Designing a minibinder against a DUF192 domain-containing protein

A tryptophan on a loop is the most distinctive residue of the site on this target, a DUF192 domain-containing protein. Phenylalanines and isoleucines supply more oily surface, interspersed with arginines, a histidine and a glutamine. The binder is a 64-residue minibinder with three helices.

The target sequence is: MAGFRSGRFSTLKNISRSTVVAERAWLARTIFQRIRGLLFAKPLDRGEALVIPSLAPQVHTFFMNYPIDVIFLNRDNCVVALEKLEPWRISRLYSKAVCAVELTQGAVAASQTQVGDKIEGFGSN

The starting binder is: MDDELSDEESYEFINAVQFMMYLFAKEKGMSKSEVFEMAYKRVKKYGNEEAVYFLKIFYKALNQ

Modelled complex:
């Protein structure tokens, strides 16, 4: 089933740590893509991410059967929160966040990402 | 945590989950009530406090 992977992608980098967060990060551009998210998609591979712009986003894992890592970013692309979200759960709400980045389990640790870090690569062109 | 959804944000999240349940029901050939019962059981068994609270609100919204 085609979805967000048919679109353009970019590389997300943690410039605070000089690491790569995701080699292929897709932007959820439509309301449908934002709602559908990862539902019925092939699970994210290592190095993949789904970027969901939304004011004060709250991420849920209903209907999923694997955990994900989530990075919450403010308007300056700085990390305000990090969560590992098991299936059938809802994240906490972060009022300063304007974007959630969903990644494969372990991606936060692998990129050494911490709260306060700055993330780059969001296709500002 | 002091961060809470506004009324508008609550409607948007409820509506998004409603639509997602519709998509799941359509994909799996299930009724709306069957999908809700499955989700309710899963959240009771595996969910966190946020998910449990959401289902209580979600159930109220559906029965009004």
């Amino acid at each position: 089933m085609a979805g967000f992977r048919s679109g353009r992608f970019s590389t997300l980098k943690n410039i605070s740590r000089s690491t790569v967060v995701a080699e292929r990060a897709w932007l959820a551009r439509t309301i449908f893509q934002r709602i559908r998210g990862l539902l019925f998609a092939k699970p994210l591979d290592r190095g993949e991410a789904l970027v969901i712009p939304s004011l004060a986003p709250q991420v849920h894992t209903f209907f999923m059967n694997y955990p994900i890592d989530v990075i919450f970013l403010n308007r300056d692309n700085c990390v305000v929160a990090l969560e590992k979200l098991e299936p059938w759960r809802i994240s906490r709400l972060y009022s300063k966040a304007v974007c959630a980045v969903e990644l494969t389990q372990g991606a936060v640790a692998a990129s050494q990402t911490q709260v306060g870090d700055k993330i780059e690569g969001f296709g500002s062109n | 945590m002091d961060d809470e959804l506004s009324d508008e944000e609550s409607y948007e999240f409820i509506n998004a989950v409603q639509f997602m349940m519709y998509l799941f029901a359509k994909e799996k050939g299930m009724s709306k009530s069957e999908v809700f019962e499955m989700a309710y059981k899963r959240v009771k068994k595996y969910g966190n406090e946020e998910a449990v609270y959401f289902l209580k609100i979600f159930y109220k919204a559906l029965n009004q």

Every structure and outcome here comes from computer prediction, and none is measured. Each trial makes one or more swaps in the binder and compares the result with the parent, the best design so far.

The binder's D3, in its opening loop, rests against the target's L93. Does D3S give the target a stronger partner than the starting design? No, the prediction is an equivalent one, so the parent stays. Serine finds no lasting contact, which suggests that the touch on L93 is worth little.

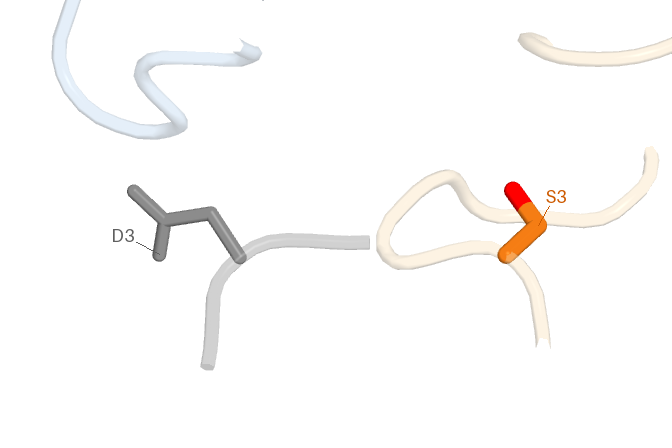
D3S, with the old side chain gray and the new one orange, has no target residue (blue in other close-ups) near enough to draw. Each close-up shows one of several predicted models, with close polar atoms joined by dashes; the discussion ignores those that don't recur across predictions.

In the binder's first helix, A16 touches the target's I35. With A16E, would the binder hold on more firmly? Yes, it is predicted to, and this design becomes the parent. Glutamate lies against the target's I31, I35 and H60, forms a salt bridge with R34 and hydrogen bonds to H60, while binder F24 leaves target F40. Its carbon stem probably suits the isoleucines, and its charged tip reaches polar partners that alanine cannot.

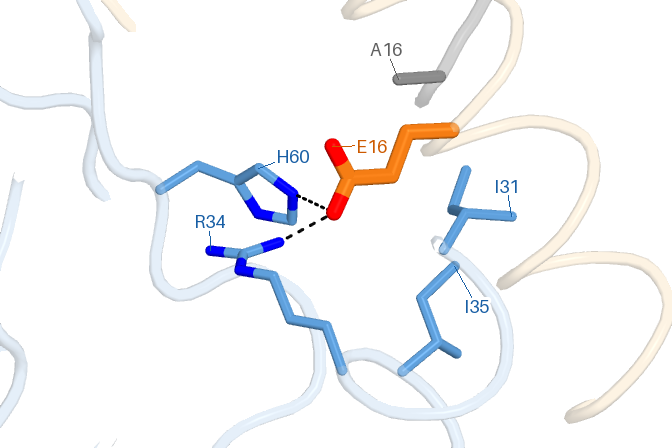
A16E is shown with the target's I31, R34, I35 and H60.

Back in the opening loop, the binder's L5 only grazes the target's Q58. Should we worry that L5S might wreck binding? No, predicted binding is about unchanged, and the parent is kept. Serine has no steady partner. Elsewhere, binder F19 gains target I31, and binder E50 loses its salt bridge to target R92. The leucine seems to contribute little.

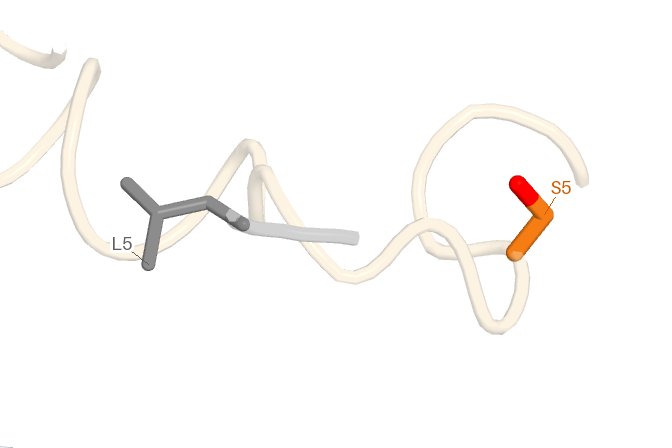
L5S is shown with the old binder laid over the new pose and no target residue near enough to draw.

The binder's F19, in the first helix, meets the target's F32 and I35, and its R42, in the second, leans on target W88. What do F19W and R42K do to the interaction? Nothing notable in the prediction, so neither is adopted here. Tryptophan keeps I35 but loses F32, and lysine still lies on W88. A larger ring apparently finds nothing extra to cover.

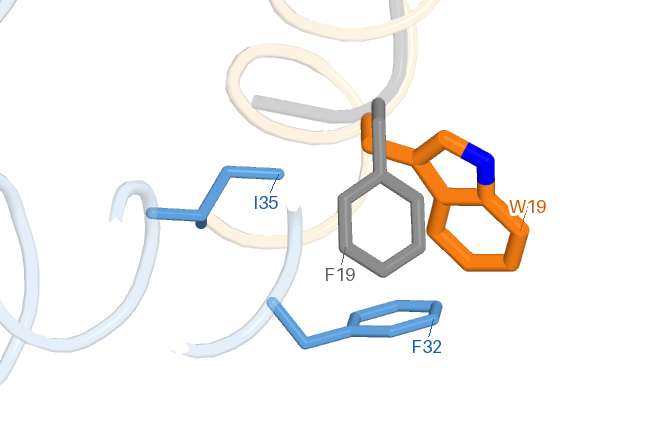
F19W appears beside the target's F32 and I35.

The binder's E16 engages the target's I31, R34, I35 and H60, while its A51, in the third helix, sits against target F62 and R89. Do E16D and A51V make a stronger partner? No, a far weaker one is predicted, and both are dropped. No reliable pose emerges, so there are no contacts to interpret. Aspartate may be too short or valine too bulky, but this trial cannot separate the two.

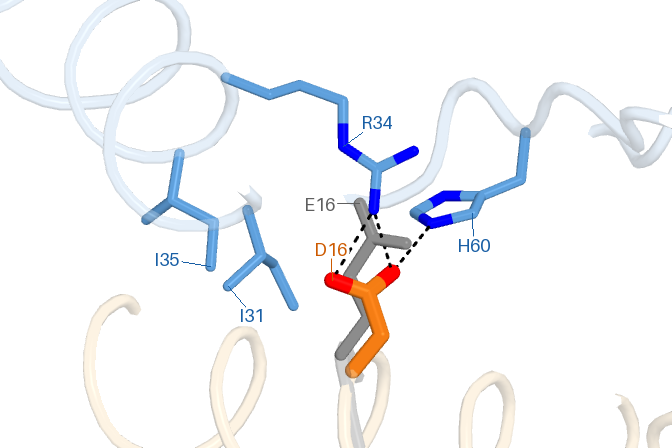
E16D is drawn with the target's I31, R34, I35 and H60.

Also in the binder's third helix, F54 nestles against the target's F62 and I90. Would F54Y give a firmer hold? No, the modelled hold is less firm, and phenylalanine stays. Tyrosine keeps I90 and hydrogen bonds to target Q58 but leaves F62, and binder E50 loses its salt bridge. The new polar bond probably does not repay the lost packing between rings.

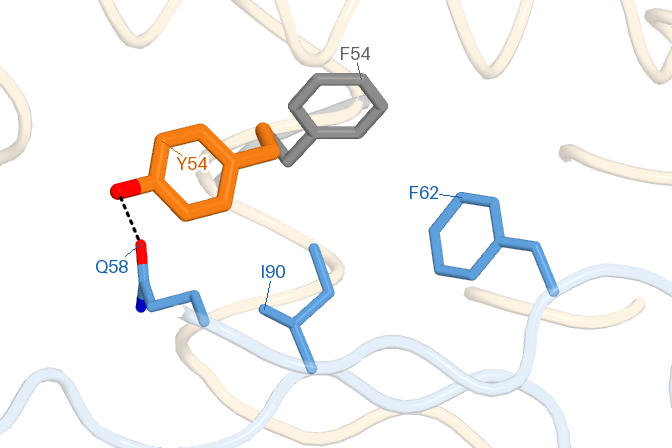
F54Y is shown among the target's Q58, F62 and I90.

The binder's Y46, in the second helix, makes a backbone hydrogen bond to the target's R89. Is there reason to fear that Y46W harms binding? Yes, binding is predicted to worsen greatly, and the swap is discarded. The binder can no longer be placed with confidence, so the cause is unclear. One possibility is that the larger ring cannot fit while that backbone bond is maintained.

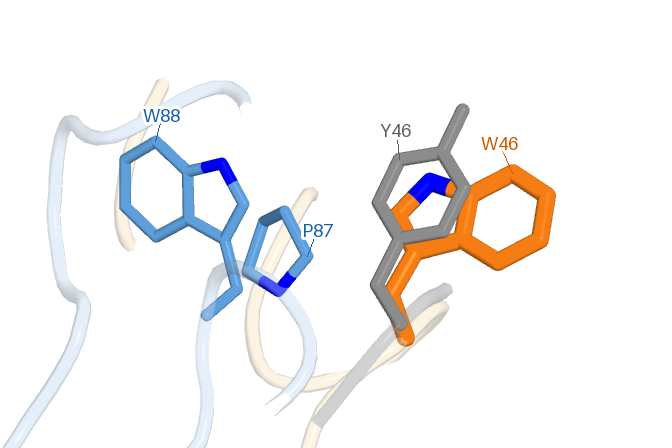
Y46W appears near the target's P87 and W88.

In the first helix, binder F24 touches target F63, and in the third, binder E50 touches target I90 and pairs with R92. How do F24W and E50L affect the interaction? It is predicted to hold about steady, and the parent stands. Tryptophan keeps F63 and adds target L39, leucine keeps I90 without the salt bridge, and binder V17 leaves target F62. Either gains offset losses, or these contacts matter little.

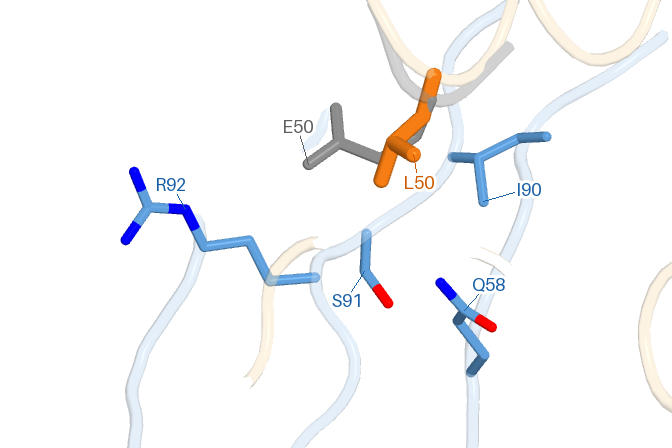
E50L is drawn with the target's Q58, I90, S91 and R92.

The binder's E16 bonds to the target's R34 and H60, and its F24 rests on target F63. Does the target get a stronger partner from E16Q with F24L? No, the computed result is a weaker one, and neither swap is kept. Glutamine retains both isoleucines and the H60 hydrogen bond but lacks the salt bridge, while leucine still meets F63. The missing charge is a plausible cause, though F24L may share the blame.

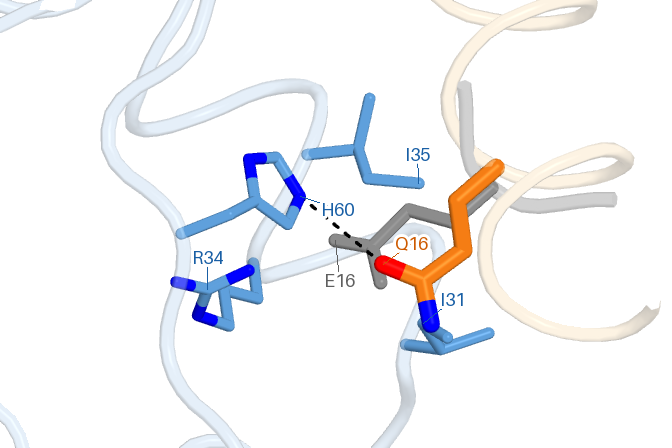
E16Q is shown beside the target's I31, R34, I35 and H60.

The binder's loop residue E9 brushes the target's A56, Q58 and L93, its first-helix M21 meets target F63, and its R42 meets target W88. With E9A, M21I and R42K, would it grip more firmly? Yes, a firmer grip is predicted, and all three enter the parent. Alanine settles on Q58, the other two keep their partners, and binder S6 gains a backbone hydrogen bond to Q58, although binder E50 loses its salt bridge. A closer loop may help, but no single swap can claim the gain.

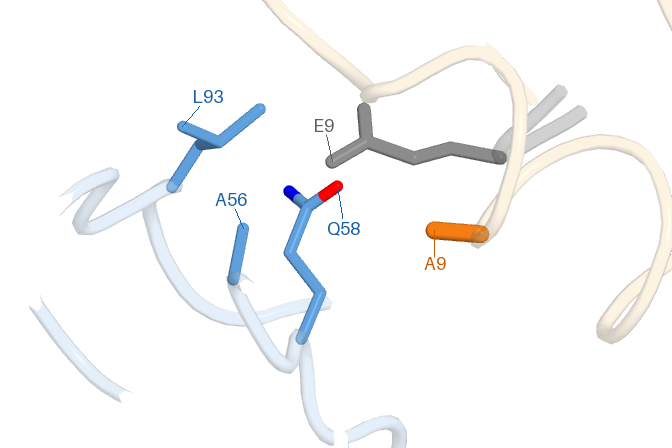
E9A appears with the target's A56, Q58 and L93.

Binder F24 lies on target F63, and binder A51 on target F62 and R89. Should F24Y with A51F worry us? Yes, predicted binding is far worse, so the parent is unchanged. Tyrosine keeps F63, and the new phenylalanine adds target W88 and I90, yet the binder's S6, A9 and F13 all lose target Q58. Bulk at position 51 may lever the binder out of place, though that swap is not tested alone.

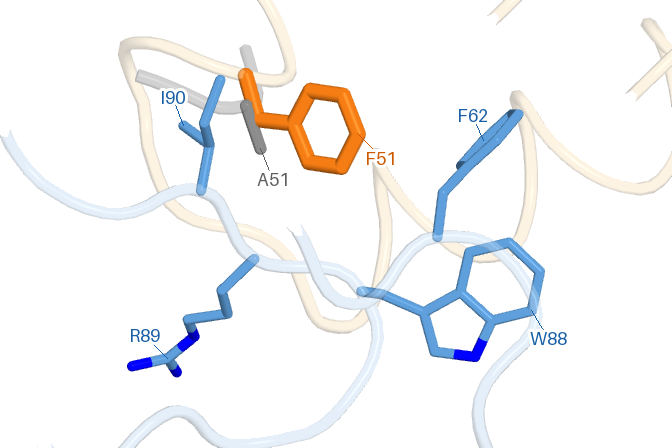
A51F is drawn among the target's F62, W88, R89 and I90.

In the binder's first helix, F13 touches the target's Q58, V59, H60 and I90. What does F13W do to the interaction? It loosens the modelled interaction and is set aside. Tryptophan keeps all those partners except V59, but the binder's S6 and A9 come away from Q58. The larger ring probably crowds the spot where the loop approaches.

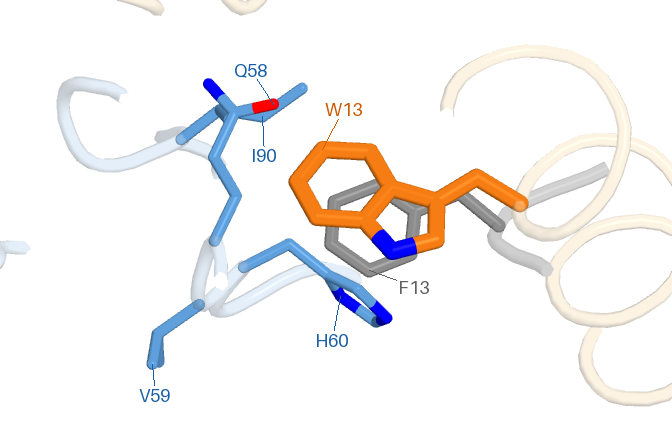
F13W is shown with the target's Q58, V59, H60 and I90.

The binder's F19 covers the target's F32 and I35. Does F19Y make a stronger partner than the parent? No, an equivalent one is expected, and phenylalanine remains. Tyrosine meets the same two residues, suggesting that the ring does the work and the hydroxyl is merely tolerated.

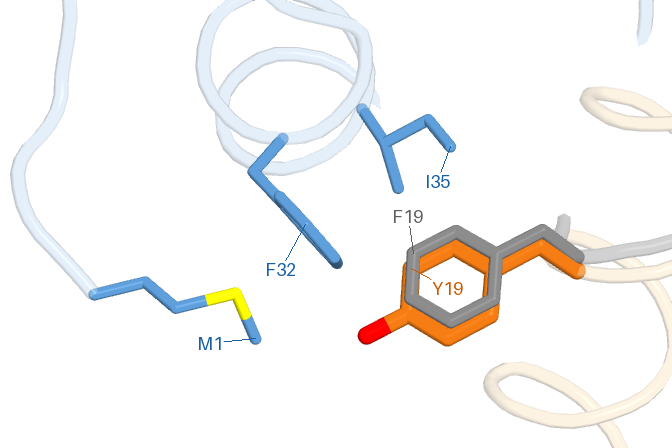
F19Y appears beside the target's M1, F32 and I35.

The binder's I21 presses against the target's F63. Would the hold be firmer with I21A? No, it is computed to be less firm, so isoleucine stays. Alanine still reaches F63, but binder S6 and A9 lose target Q58, and binder L23 loses target L39. A lone methyl group probably fills this oily space too poorly to keep the helix seated.

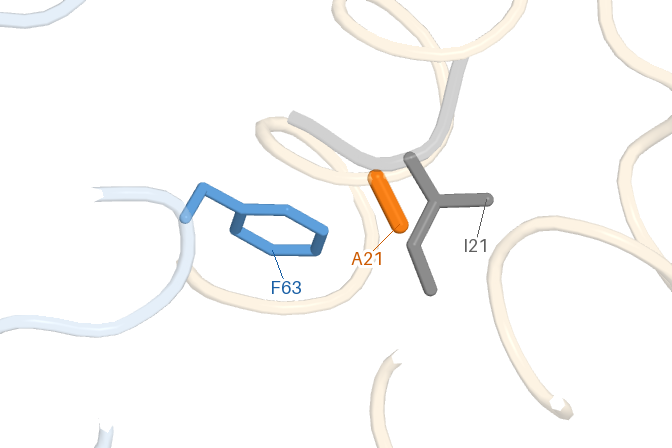
I21A is drawn next to the target's F63.

The binder's E8, in the loop, and Y22, in the first helix, have no steady target partners, whereas its F13 touches target Q58, V59, H60 and I90. Might E8N, F13V and Y22K together spoil binding? No, they seem to leave predicted binding alone, and the parent is retained. The new N8 and K22 stay unengaged, and valine touches only I90. The loop loses Q58 while binder E50 regains its salt bridge, so the changes may balance.

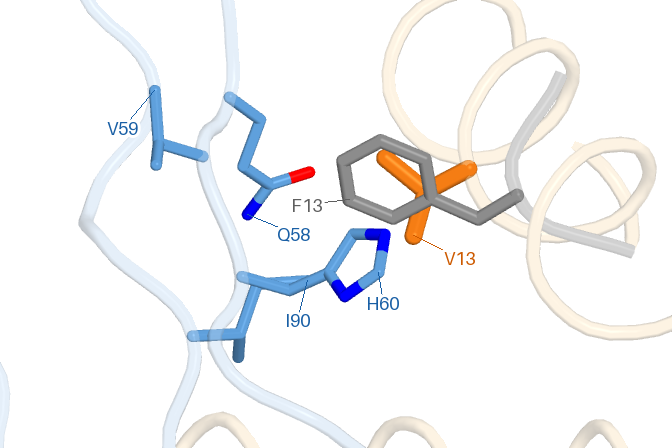
F13V is shown among the target's Q58, V59, H60 and I90.

The binder's A51 tucks against the target's F62 and R89. What becomes of the interaction with A51G? It is predicted to loosen, and alanine is kept. Glycine loses both partners and only skims target I90, and the binder's loop lets go of target Q58. The methyl group likely fills a small hollow, and glycine may also make the helix less stable.

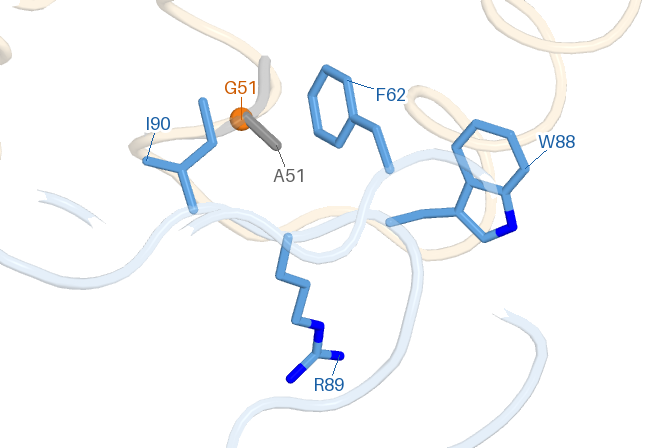
A51G appears with the target's F62, W88, R89 and I90.

Binder E8 has no lasting contact, and binder F24 sits on target F63. Do E8N and F24Q offer the target a stronger partner? No, the modelled partner is equivalent, and neither is carried forward. Asparagine stays free and glutamine still meets F63. Binder A39 gains F63, while binder M38 loses target F63 and W88, and binder L23 loses target L39. Position 24 apparently does not need a ring.

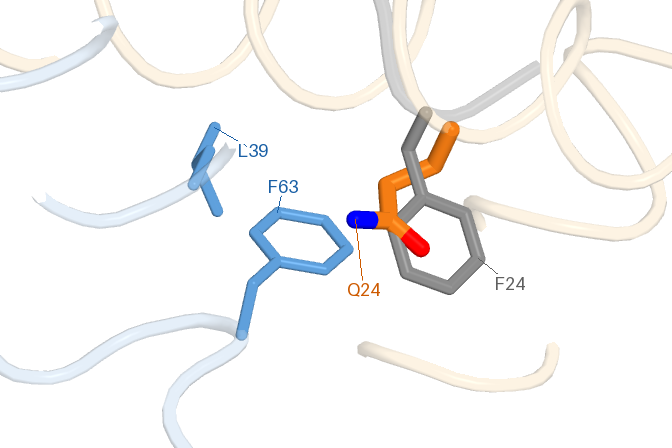
F24Q is drawn beside the target's L39 and F63.

The binder's A9 touches the target's Q58, and its F13 touches target Q58, V59, H60 and I90. With A9V and F13V, would it hold on more firmly? Yes, the predicted hold is firmer, and both swaps join the parent. V9 only brushes target Q58 and L93, and V13 keeps Q58 and H60. Binder E8 and S10 now make backbone hydrogen bonds to Q58 in place of the one from S6, and E8 reaches L93. The pair may let the loop settle differently, since F13V brings no gain in its earlier combination.

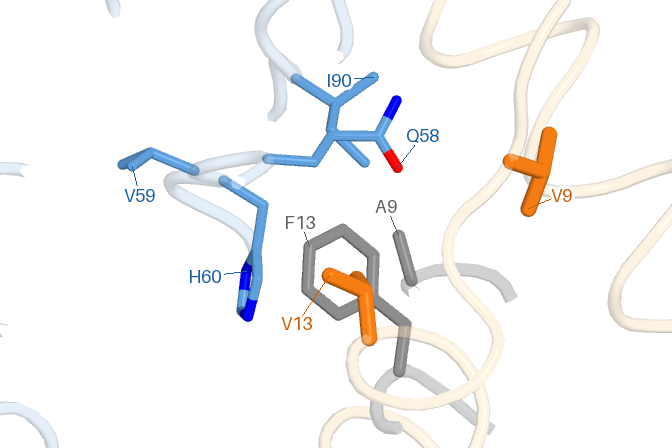
F13V and A9V are shown with the target's Q58, V59, H60 and I90.

That design is the best overall. It carries E9V, F13V, A16E, M21I and R42K, has a confidently modelled interface, and is predicted to bind far better than the start.

Its sequence is: MDDELSDEVSYEVINEVQFMIYLFAKEKGMSKSEVFEMAYKKVKKYGNEEAVYFLKIFYKALNQ

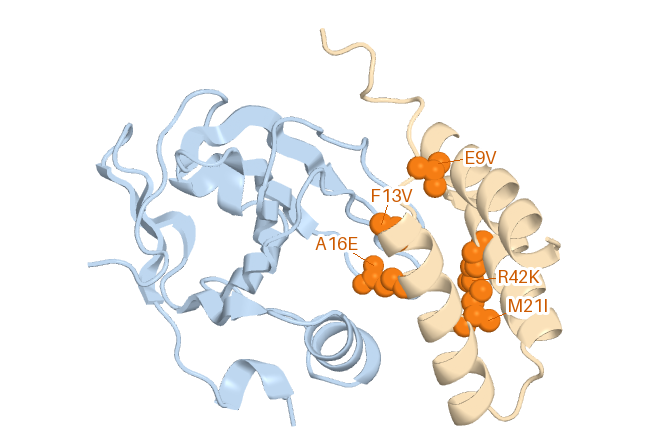
The whole final complex shows the target in pale blue and the binder in pale orange, with side chains that differ from the start as orange spheres.

The predictions favor glutamate at binder position 16, with the length and charge to reach the target's R34 and H60. It is the only gain traced to a single swap. They also favor a substantial oily side chain such as isoleucine at 21 against target F63, phenylalanine at 54 against target F62 and I90, alanine at 51 against target F62 and R89, and tyrosine at 46 beside target R89. Valines at 9 and 13 are favored as a pair, with the loop's backbone bonding to target Q58. The binder's V17, M20, V43 and N48 also line the interface but go untested.

Binder positions 3, 5, 19, 24, 42 and 50 appear more forgiving. The swaps to avoid are tryptophan at 13 or 46, tyrosine at 54, alanine at 21 and glycine at 51. On the less certain evidence of paired swaps, the predictions also favor leaving the glutamate at 16 neither shortened nor neutralized, and putting nothing larger than alanine at 51.